Interviewer: How does a small helical binder grip a largely greasy surface dotted with charges? The target is a 4-vinyl reductase (4VR) domain-containing protein from Methanosphaera.

Target sequence: MMPINKFNNTKIKIYATTKGIKIVDSPIKIQILNILDGQVSEIEIVKQTGKSKSTISVHLKNLIDEGIISFKSHPLDRRSKLFYIYADYIGEICPDKIIYKLPEIESQITSKAQLYMELFRQFKSILLIHGLQIEPLEVATGQRIGEHLYSQFEYETLEQLTELVKDKFNELDLGQLKISSFEPLILKNNGCHECFKLQYNISTCNVTKGILKSIFESHFNREVSVEEVECTSKYDDCCTFTVDY

Starting minibinder: FDFPDFDFDGDSETQIQAQLQALEMLAELLAEARKNGDEEKVKKLIEEIAQAAYKFLYNIERSFRDN

Computed backbone of the complex, before any changes:
């Protein structure tokens, strides 16, 4: 009889690197990665972890070899290095398992984008049953889509922009978006394919969140925080997004 | 594990079902590996599932750019 699967509650970070998908399940490597906010020296990593220089050096070398982090010369001391995350953080396995049933396949698919979204909706449900969350990858994908959509927009006011976004959502079958408020900026989306008939008691519309994030960051020319505060997957009537700029 | 490529030239529900069948098989293999305590197989299967997710989302992005 094999022992009980101890990965059921183990936190694992997942990165997309030039050498492929890599997972990190070492507690000390995860601690190092959490410290790397921007560019960080080895001395600072040693200080924050409380581990020896030799221990930290070995783990940094391994993370470099895997393509997860990189380094550059310190601007004030060419012999020291500043380390930073080089790979894309795409998700993690959470300690708590969430058990859901698979949703039925949507039968009215009218576009290639909607087909991919339906396939991904099913795929994500399987991931969540196994505790795998890929919100960072979903948001990043949405941001790239939103950047592309924004490049097509010609407008002068925020009100005009929101009408273009609403029209584009309808055109691409992303849902029936409406503006609930401009100050604070609140958008409501009905018929979102990401969360349609899901009942996971969590917000699930992370691609949409990324789309809205990049569009409004481009408009305001600054970092914007987008949160999904209501979601039909949480049994709300629709999906509601707050945009904090 | 060989995950079927997305090819939506013909379309349709048949290709969706083939992709979902492959995904369900991969998830069953992961559940079995976890049950057996096979740590190396669990890691390999998580990598394969994550690679498939990366490819799916890349194809979603492409579908918006190509339209």
């Amino acid at each position: 009889m094999m022992p009980i699967n101890k990965f059921n509650n183990t936190k694992i970070k997942i990165y997309a690197t030039t050498k492929g998908i890599k997972i990190v399940d070492s507690p000390i490597k995860i601690q190092i990665l959490n410290i790397l906010d921007g560019q960080v020296s080895e001395i600072e990593i040693v200080k924050q972890t409380g581990k020896s220089k030799s221990t930290i050096s070995v783990h940094l070398k391994n993370l470099i070899d895997e393509g997860i982090i990189s380094f550059k010369s310190h601007p004030l001391d060419r012999r020291s290095k500043l380390f930073y995350i080089y790979a894309d953080y795409i998700g993690e396995i959470c300690p708590d398992k969430i058990i859901y049933k698979l949703p039925e396949i949507e039968s009215q698919i009218t576009s290639k984008a909607q087909l991919y979204m339906e396939l991904f909706r099913q795929f994500k449900s399987i991931l969540l049953i196994h505790g795998l969350q890929i919100e960072p990858l979903e948001v990043a994908t949405g941001q790239r889509i939103g950047e592309h959509l924004y490049s097509q927009f010609e407008y002068e006011t925020l009100e005009q922009l929101t009408e273009l976004v609403k029209d584009k959502f309808n055109e691409l079958d992303l849902g029936q978006l409406k503006i609930s408020s401009f100050e604070p900026l609140i958008l409501k989306n009905n018929g979102c394919h990401e969360c349609f008939k899901l009942q996971y008691n969590i917000s699930t519309c992370n691609v949409t969140k990324g789309i809205l994030k990049s569009i409004f960051e481009s408009h305001f020319n600054r970092e914007v925080s987008v949160e999904e505060v209501e979601c039909t997957s949480k049994y709300d009537d629709c999906c509601t997004f707050t945009v904090d700029y | 594990f060989d995950f079927p490529d997305f090819d939506f030239d013909g379309d349709s529900e048949t290709q969706i079902q083939a992709q979902l069948q492959a995904l369900e098989m991969l998830a069953e293999l992961l559940a079995e590996a976890r049950k057996n305590g096979d740590e190396e197989k669990v890691k390999k299967l998580i990598e394969e599932i994550a690679q498939a997710a990366y490819k799916f989302l890349y194809n979603i992005e492409r579908s918006f750019r190509d339209n």

Designer: It must bury nonpolar side chains without stranding polar ones, using two helices and an N-terminal loop. Every structure and effect here is computed, from comparisons of modelled interfaces, and none is measured.

Interviewer: The first candidate is p.Glu24Asp, where the binder's first helix grazes target Leu102 and Ile126. Does binding improve, suffer or hold?

Designer: It is predicted to hold, so the start remains the incumbent. The shorter aspartate grazes the same residues, suggesting that neither acid contributes much.

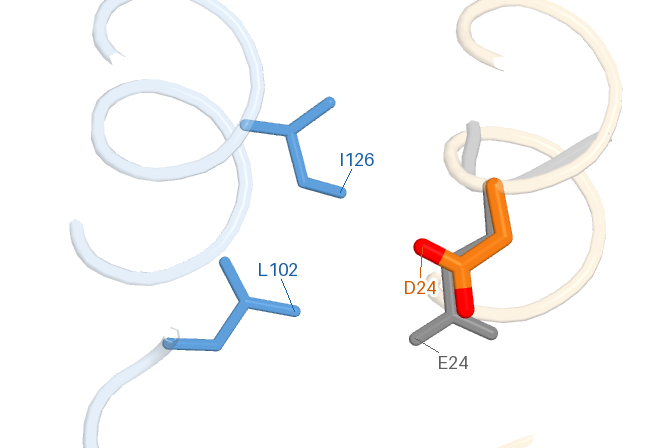
Binder edit p.Glu24Asp near target Leu102 and Ile126, with the old side chain gray, the new one orange and target residues blue. Only one of the repeated predictions is pictured each time, with dashes for its possible hydrogen bonds; the text goes by what most predictions agree on, which may be fewer bonds.

Interviewer: In the second helix, Ile60 rests on target Tyr116, Met117 and Phe120. Where does p.Ile60Met stand against the incumbent?

Designer: Level in the predictions, and not kept. Methionine trades target Phe120 for Val207, probably an even exchange of nonpolar packing.

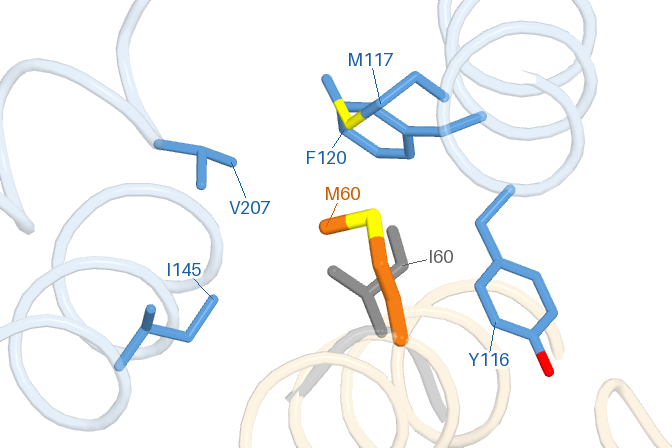
Edit p.Ile60Met with target Tyr116, Met117, Phe120 and Val207.

Interviewer: Next is p.Ile16Phe + p.Tyr54Leu + p.Glu61Pro + p.Arg65Thr. Ile16 touches target Leu115, Tyr54 meets target Ala16 and Leu137, Glu61 salt-bridges target Arg144, and Arg65 lies against target His148. What happens to complex formation?

Designer: It is predicted to be strongly disfavoured, with no reliable placement for the binder. Proline could disrupt the helix as well as remove the salt bridge, but no edit is isolated.

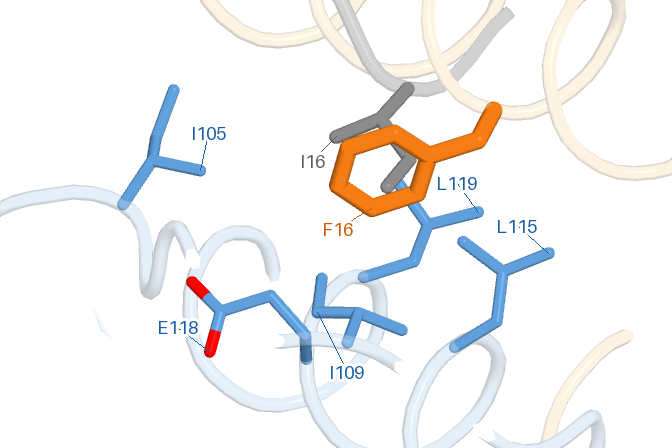
Edit p.Ile16Phe with target Ile105, Leu115 and Leu119.

Interviewer: Consider p.Glu39Asp + p.Ala53Val + p.Leu57Phe + p.Glu61Tyr. Glu39 has no lasting contact, Ala53 sits on target Phe123, and Leu57 touches target Phe120, Leu137, Glu138 and Thr141. Glu61 has its salt bridge. Your estimate?

Designer: Binding is likely much impaired. Val53 meets target Leu127 and Ile134 instead, Phe57 reaches target Phe123 and Ile134, and Tyr61 touches target Arg144 without pairing charges. Crowding or the lost bridge could be responsible.

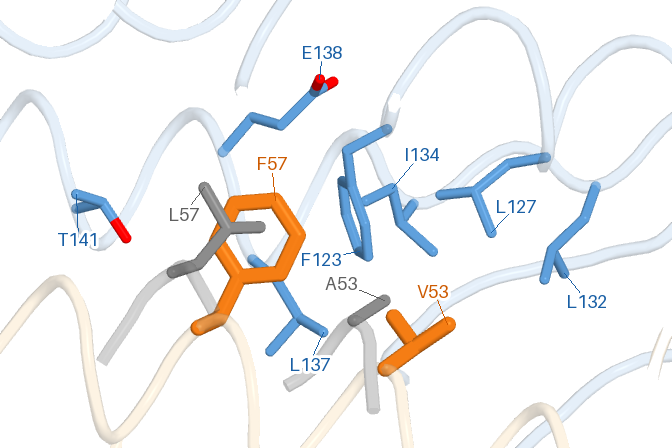
Edits p.Leu57Phe + p.Ala53Val with target Phe123, Leu127, Ile134 and Leu137.

Interviewer: How does p.Leu20Ile + p.Lys35Arg + p.Glu39Asp + p.Ile60Met compare? Leu20 contacts target Ile105, Leu119 and Gln122, Ile60 lies by target Tyr116, and the other two have no stable partner.

Designer: The model puts it level, so the incumbent stays. Ile20 retains only target Ile105, Met60 meets target Tyr116 and Val207, and Arg35 and Asp39 stay unengaged. Preserving each side chain's character may explain the tolerance.

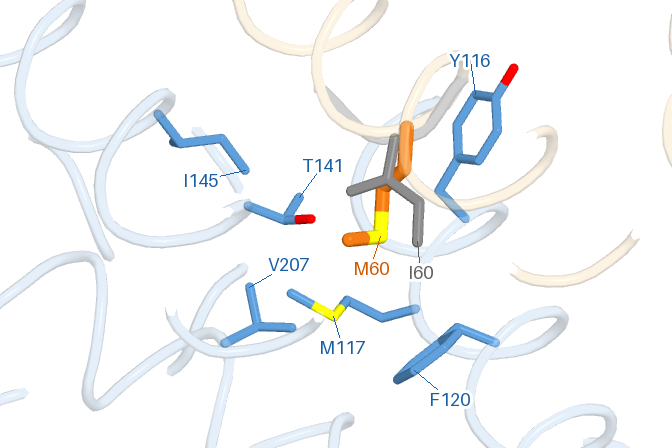
Edit p.Ile60Met with target Tyr116, Phe120 and Val207.

Interviewer: Asn36, in the first helix, makes no persistent target contact. What does p.Asn36Thr do to the complex?

Designer: Formation is predicted to be unaffected. Threonine finds no partner either, which presumably explains it.

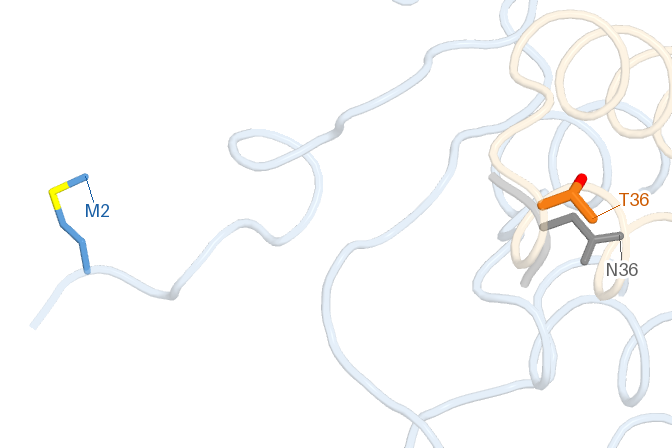
Edit p.Asn36Thr with target Met2.

Interviewer: With p.Leu57Arg, a charge replaces the leucine lying on target Phe120, Leu137, Glu138 and Thr141. Does that help or hurt?

Designer: Binding is likely maintained, and the edit is not adopted. Arginine only brushes target Leu137 and Thr141. The contacts don't explain why losing that packing costs so little.

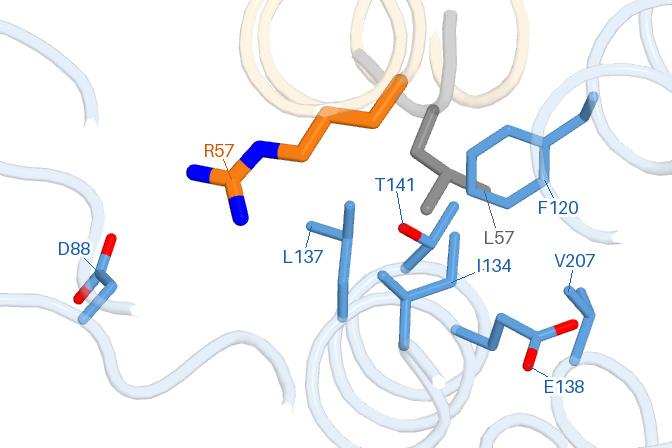
Edit p.Leu57Arg with target Phe120, Leu137, Glu138 and Thr141.

Interviewer: Where does p.Ile49Thr + p.Gln51Glu + p.Ala53Arg + p.Glu61Lys rank? Ile49 and Ala53 touch target Phe123, Gln51 touches target Ile21, and Glu61 pairs with target Arg144.

Designer: Far behind in the predictions, with no trustworthy binding arrangement. Arg53 may be too large and charged for its nonpolar surroundings, and Lys61 could repel target Arg144, but their effects cannot be separated.

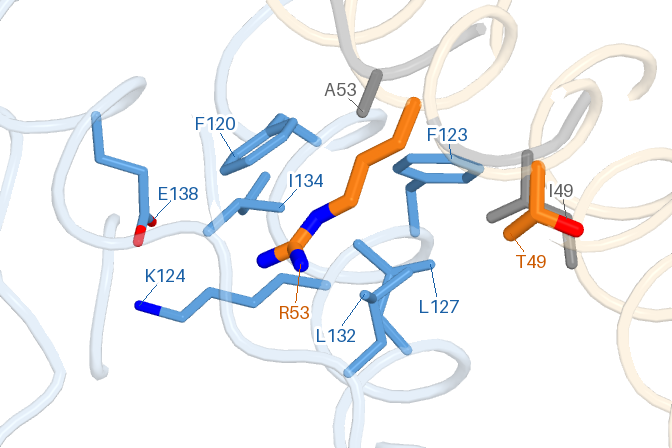
Edits p.Ala53Arg + p.Ile49Thr overlaid on the incumbent's pose, with target Phe120, Phe123 and Leu127.

Interviewer: Ala50, in the second helix, scarcely reaches the target's strand residues Ile14 and Ile21. What is your prediction for p.Ala50Phe?

Designer: Complex formation is predicted to be favoured, making this the incumbent. The binder shifts, and the ring nestles against target Ile14, Ile21, Ile90, Ile134 and Leu137. It probably fills a hydrophobic hollow that alanine's methyl group leaves open.

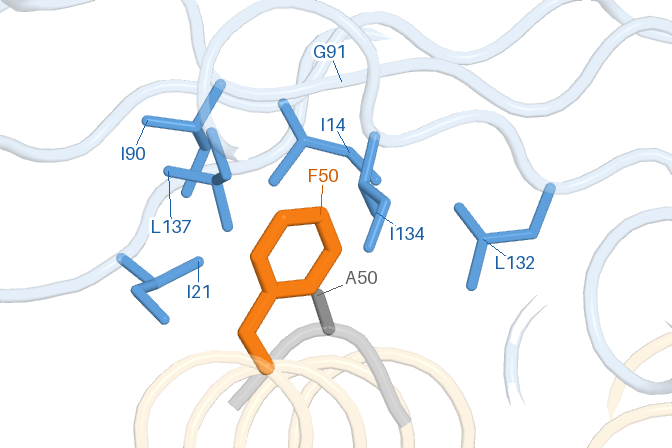
Edit p.Ala50Phe with target Ile14, Ile21, Ile90, Ile134 and Leu137.

Interviewer: On that background, Val42 just brushes target Ile23. Estimate the effect of p.Val42Thr.

Designer: It likely maintains binding, so valine stays. Threonine, similar in shape but polar, has no lasting contact. There was apparently little to lose.

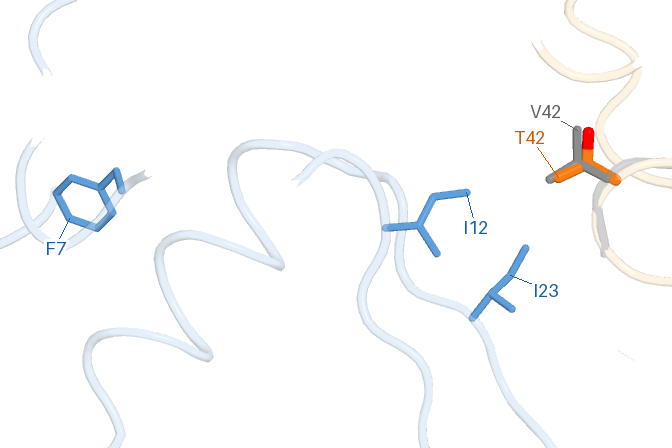
Edit p.Val42Thr with target Phe7, Ile12 and Ile23.

Interviewer: A turn along, Ile46 lies against target Ile14, Ile23 and Ile93. Where does p.Ile46Leu come out?

Designer: Level with the incumbent, by prediction, and not kept. Leucine settles on target Ile21 instead, so this patch seems to accept either aliphatic shape.

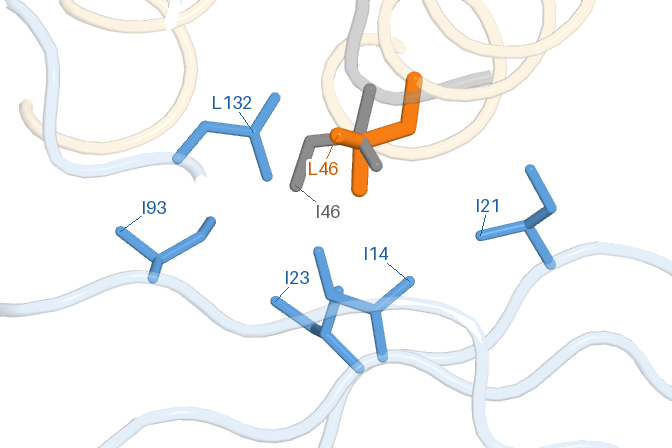
Edit p.Ile46Leu with target Ile14, Ile21, Ile23 and Ile93.

Interviewer: Glu24 now skims only target Ile126. How does p.Glu24Ile affect the complex?

Designer: The prediction is essentially unchanged, and glutamate stays. Isoleucine does pack against target Ile126, but perhaps this contact is too peripheral to matter.

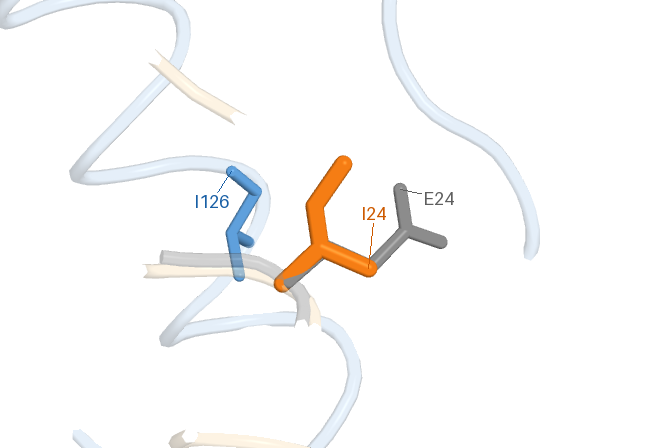
Edit p.Glu24Ile with target Ile126.

Interviewer: Take p.Ile16Val + p.Glu24Ile + p.Ile60Asn + p.Ser63Asp. Ile16 contacts target Ile105, Leu115 and Leu119, and Glu24 skims target Ile126. Ile60 covers target Tyr116, Met117 and Phe120, while Ser63 meets target Ala113 and Tyr116. Better, worse or the same?

Designer: Binding is likely far worse. The binder moves, Val16 keeps only target Leu119, and Asn60 and Asp63 disengage. Ile24 again meets target Ile126 and is neutral alone, so I suspect lost nonpolar packing among the other three.

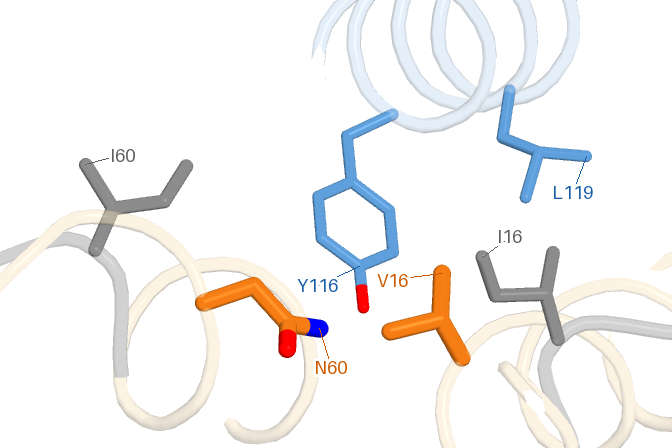
Edits p.Ile16Val + p.Ile60Asn with target Tyr116 and Leu119, the old binder overlaid on the new pose.

Interviewer: How does p.Gln17Tyr + p.Tyr54Glu + p.Asn59Glu + p.Ser63Phe stand? Gln17 grazes target Ile105, Tyr54 touches target Leu137, Asn59 touches target Tyr116, and Ser63 meets target Ala113 and Tyr116.

Designer: It is predicted to be ahead and becomes the incumbent. Phe63 lies against target Lys112, Ala113 and Tyr116, and Glu54 still meets target Leu137. Tyr17 and Glu59 only brush target Leu119 and Tyr116, respectively. Binder Phe1 and Phe3 also gain contact with target Gln122. Aromatic packing at 63 is a plausible contributor, but the credit belongs to the set.

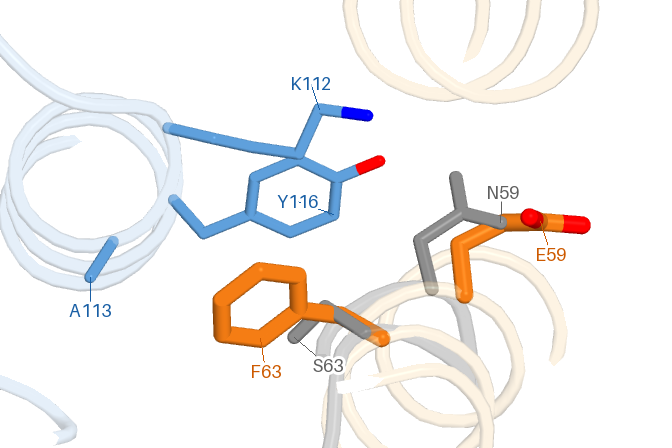
Edits p.Ser63Phe + p.Asn59Glu with target Lys112, Ala113 and Tyr116.

Interviewer: Arg34, late in the first helix, hydrogen-bonds to the backbone of target Thr10 and rests on target Ile93. What do you predict for p.Arg34Gly?

Designer: Complex formation is predicted to be disfavoured, so arginine stays. Glycine loses both interactions and merely skirts target Ile4. Its flexibility may also loosen the helix.

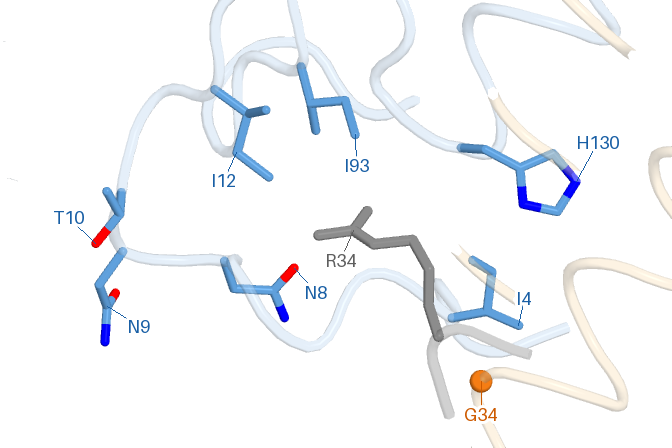
Edit p.Arg34Gly with target Ile4, Thr10 and Ile93.

Interviewer: Which design is best overall?

Designer: The one carrying p.Gln17Tyr + p.Ala50Phe + p.Tyr54Glu + p.Asn59Glu + p.Ser63Phe. It is predicted to bind far better than the start, with a confidently modelled interface.

Final sequence: FDFPDFDFDGDSETQIYAQLQALEMLAELLAEARKNGDEEKVKKLIEEIFQAAEKFLYEIERFFRDN

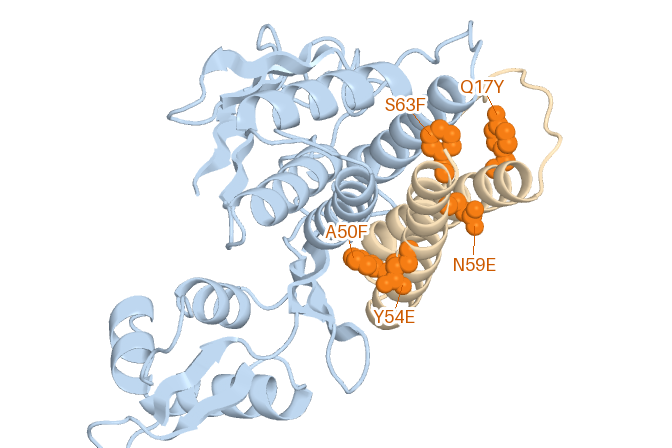
The final complex, with the target pale blue, the binder pale orange and side chains that differ from the start as orange spheres.

Interviewer: So what does this target want from a binder?

Designer: The predictions favour a large hydrophobic side chain at binder position 50, where phenylalanine reaches the target's isoleucine cluster, and arginine at 34 for a backbone hydrogen bond. Those have single-edit support. Combined edits suggest an aromatic at 63, isoleucine or methionine at 60, a small residue at 53, and glutamate at 61 opposite target Arg144.

Binder Leu20, Leu23 and Phe56 cover the nonpolar surface around target Phe123, and Phe64 meets target Met117, Ile145, Leu172 and Leu174, though their individual importance is untested. Positions 24, 36, 42, 46 and even 57 tolerate the single edits tried.

The predictions argue against glycine at 34. More tentatively, since these come only in combinations, avoid enlarging 53, losing the acid at 61, or putting asparagine at 60 and aspartate at 63.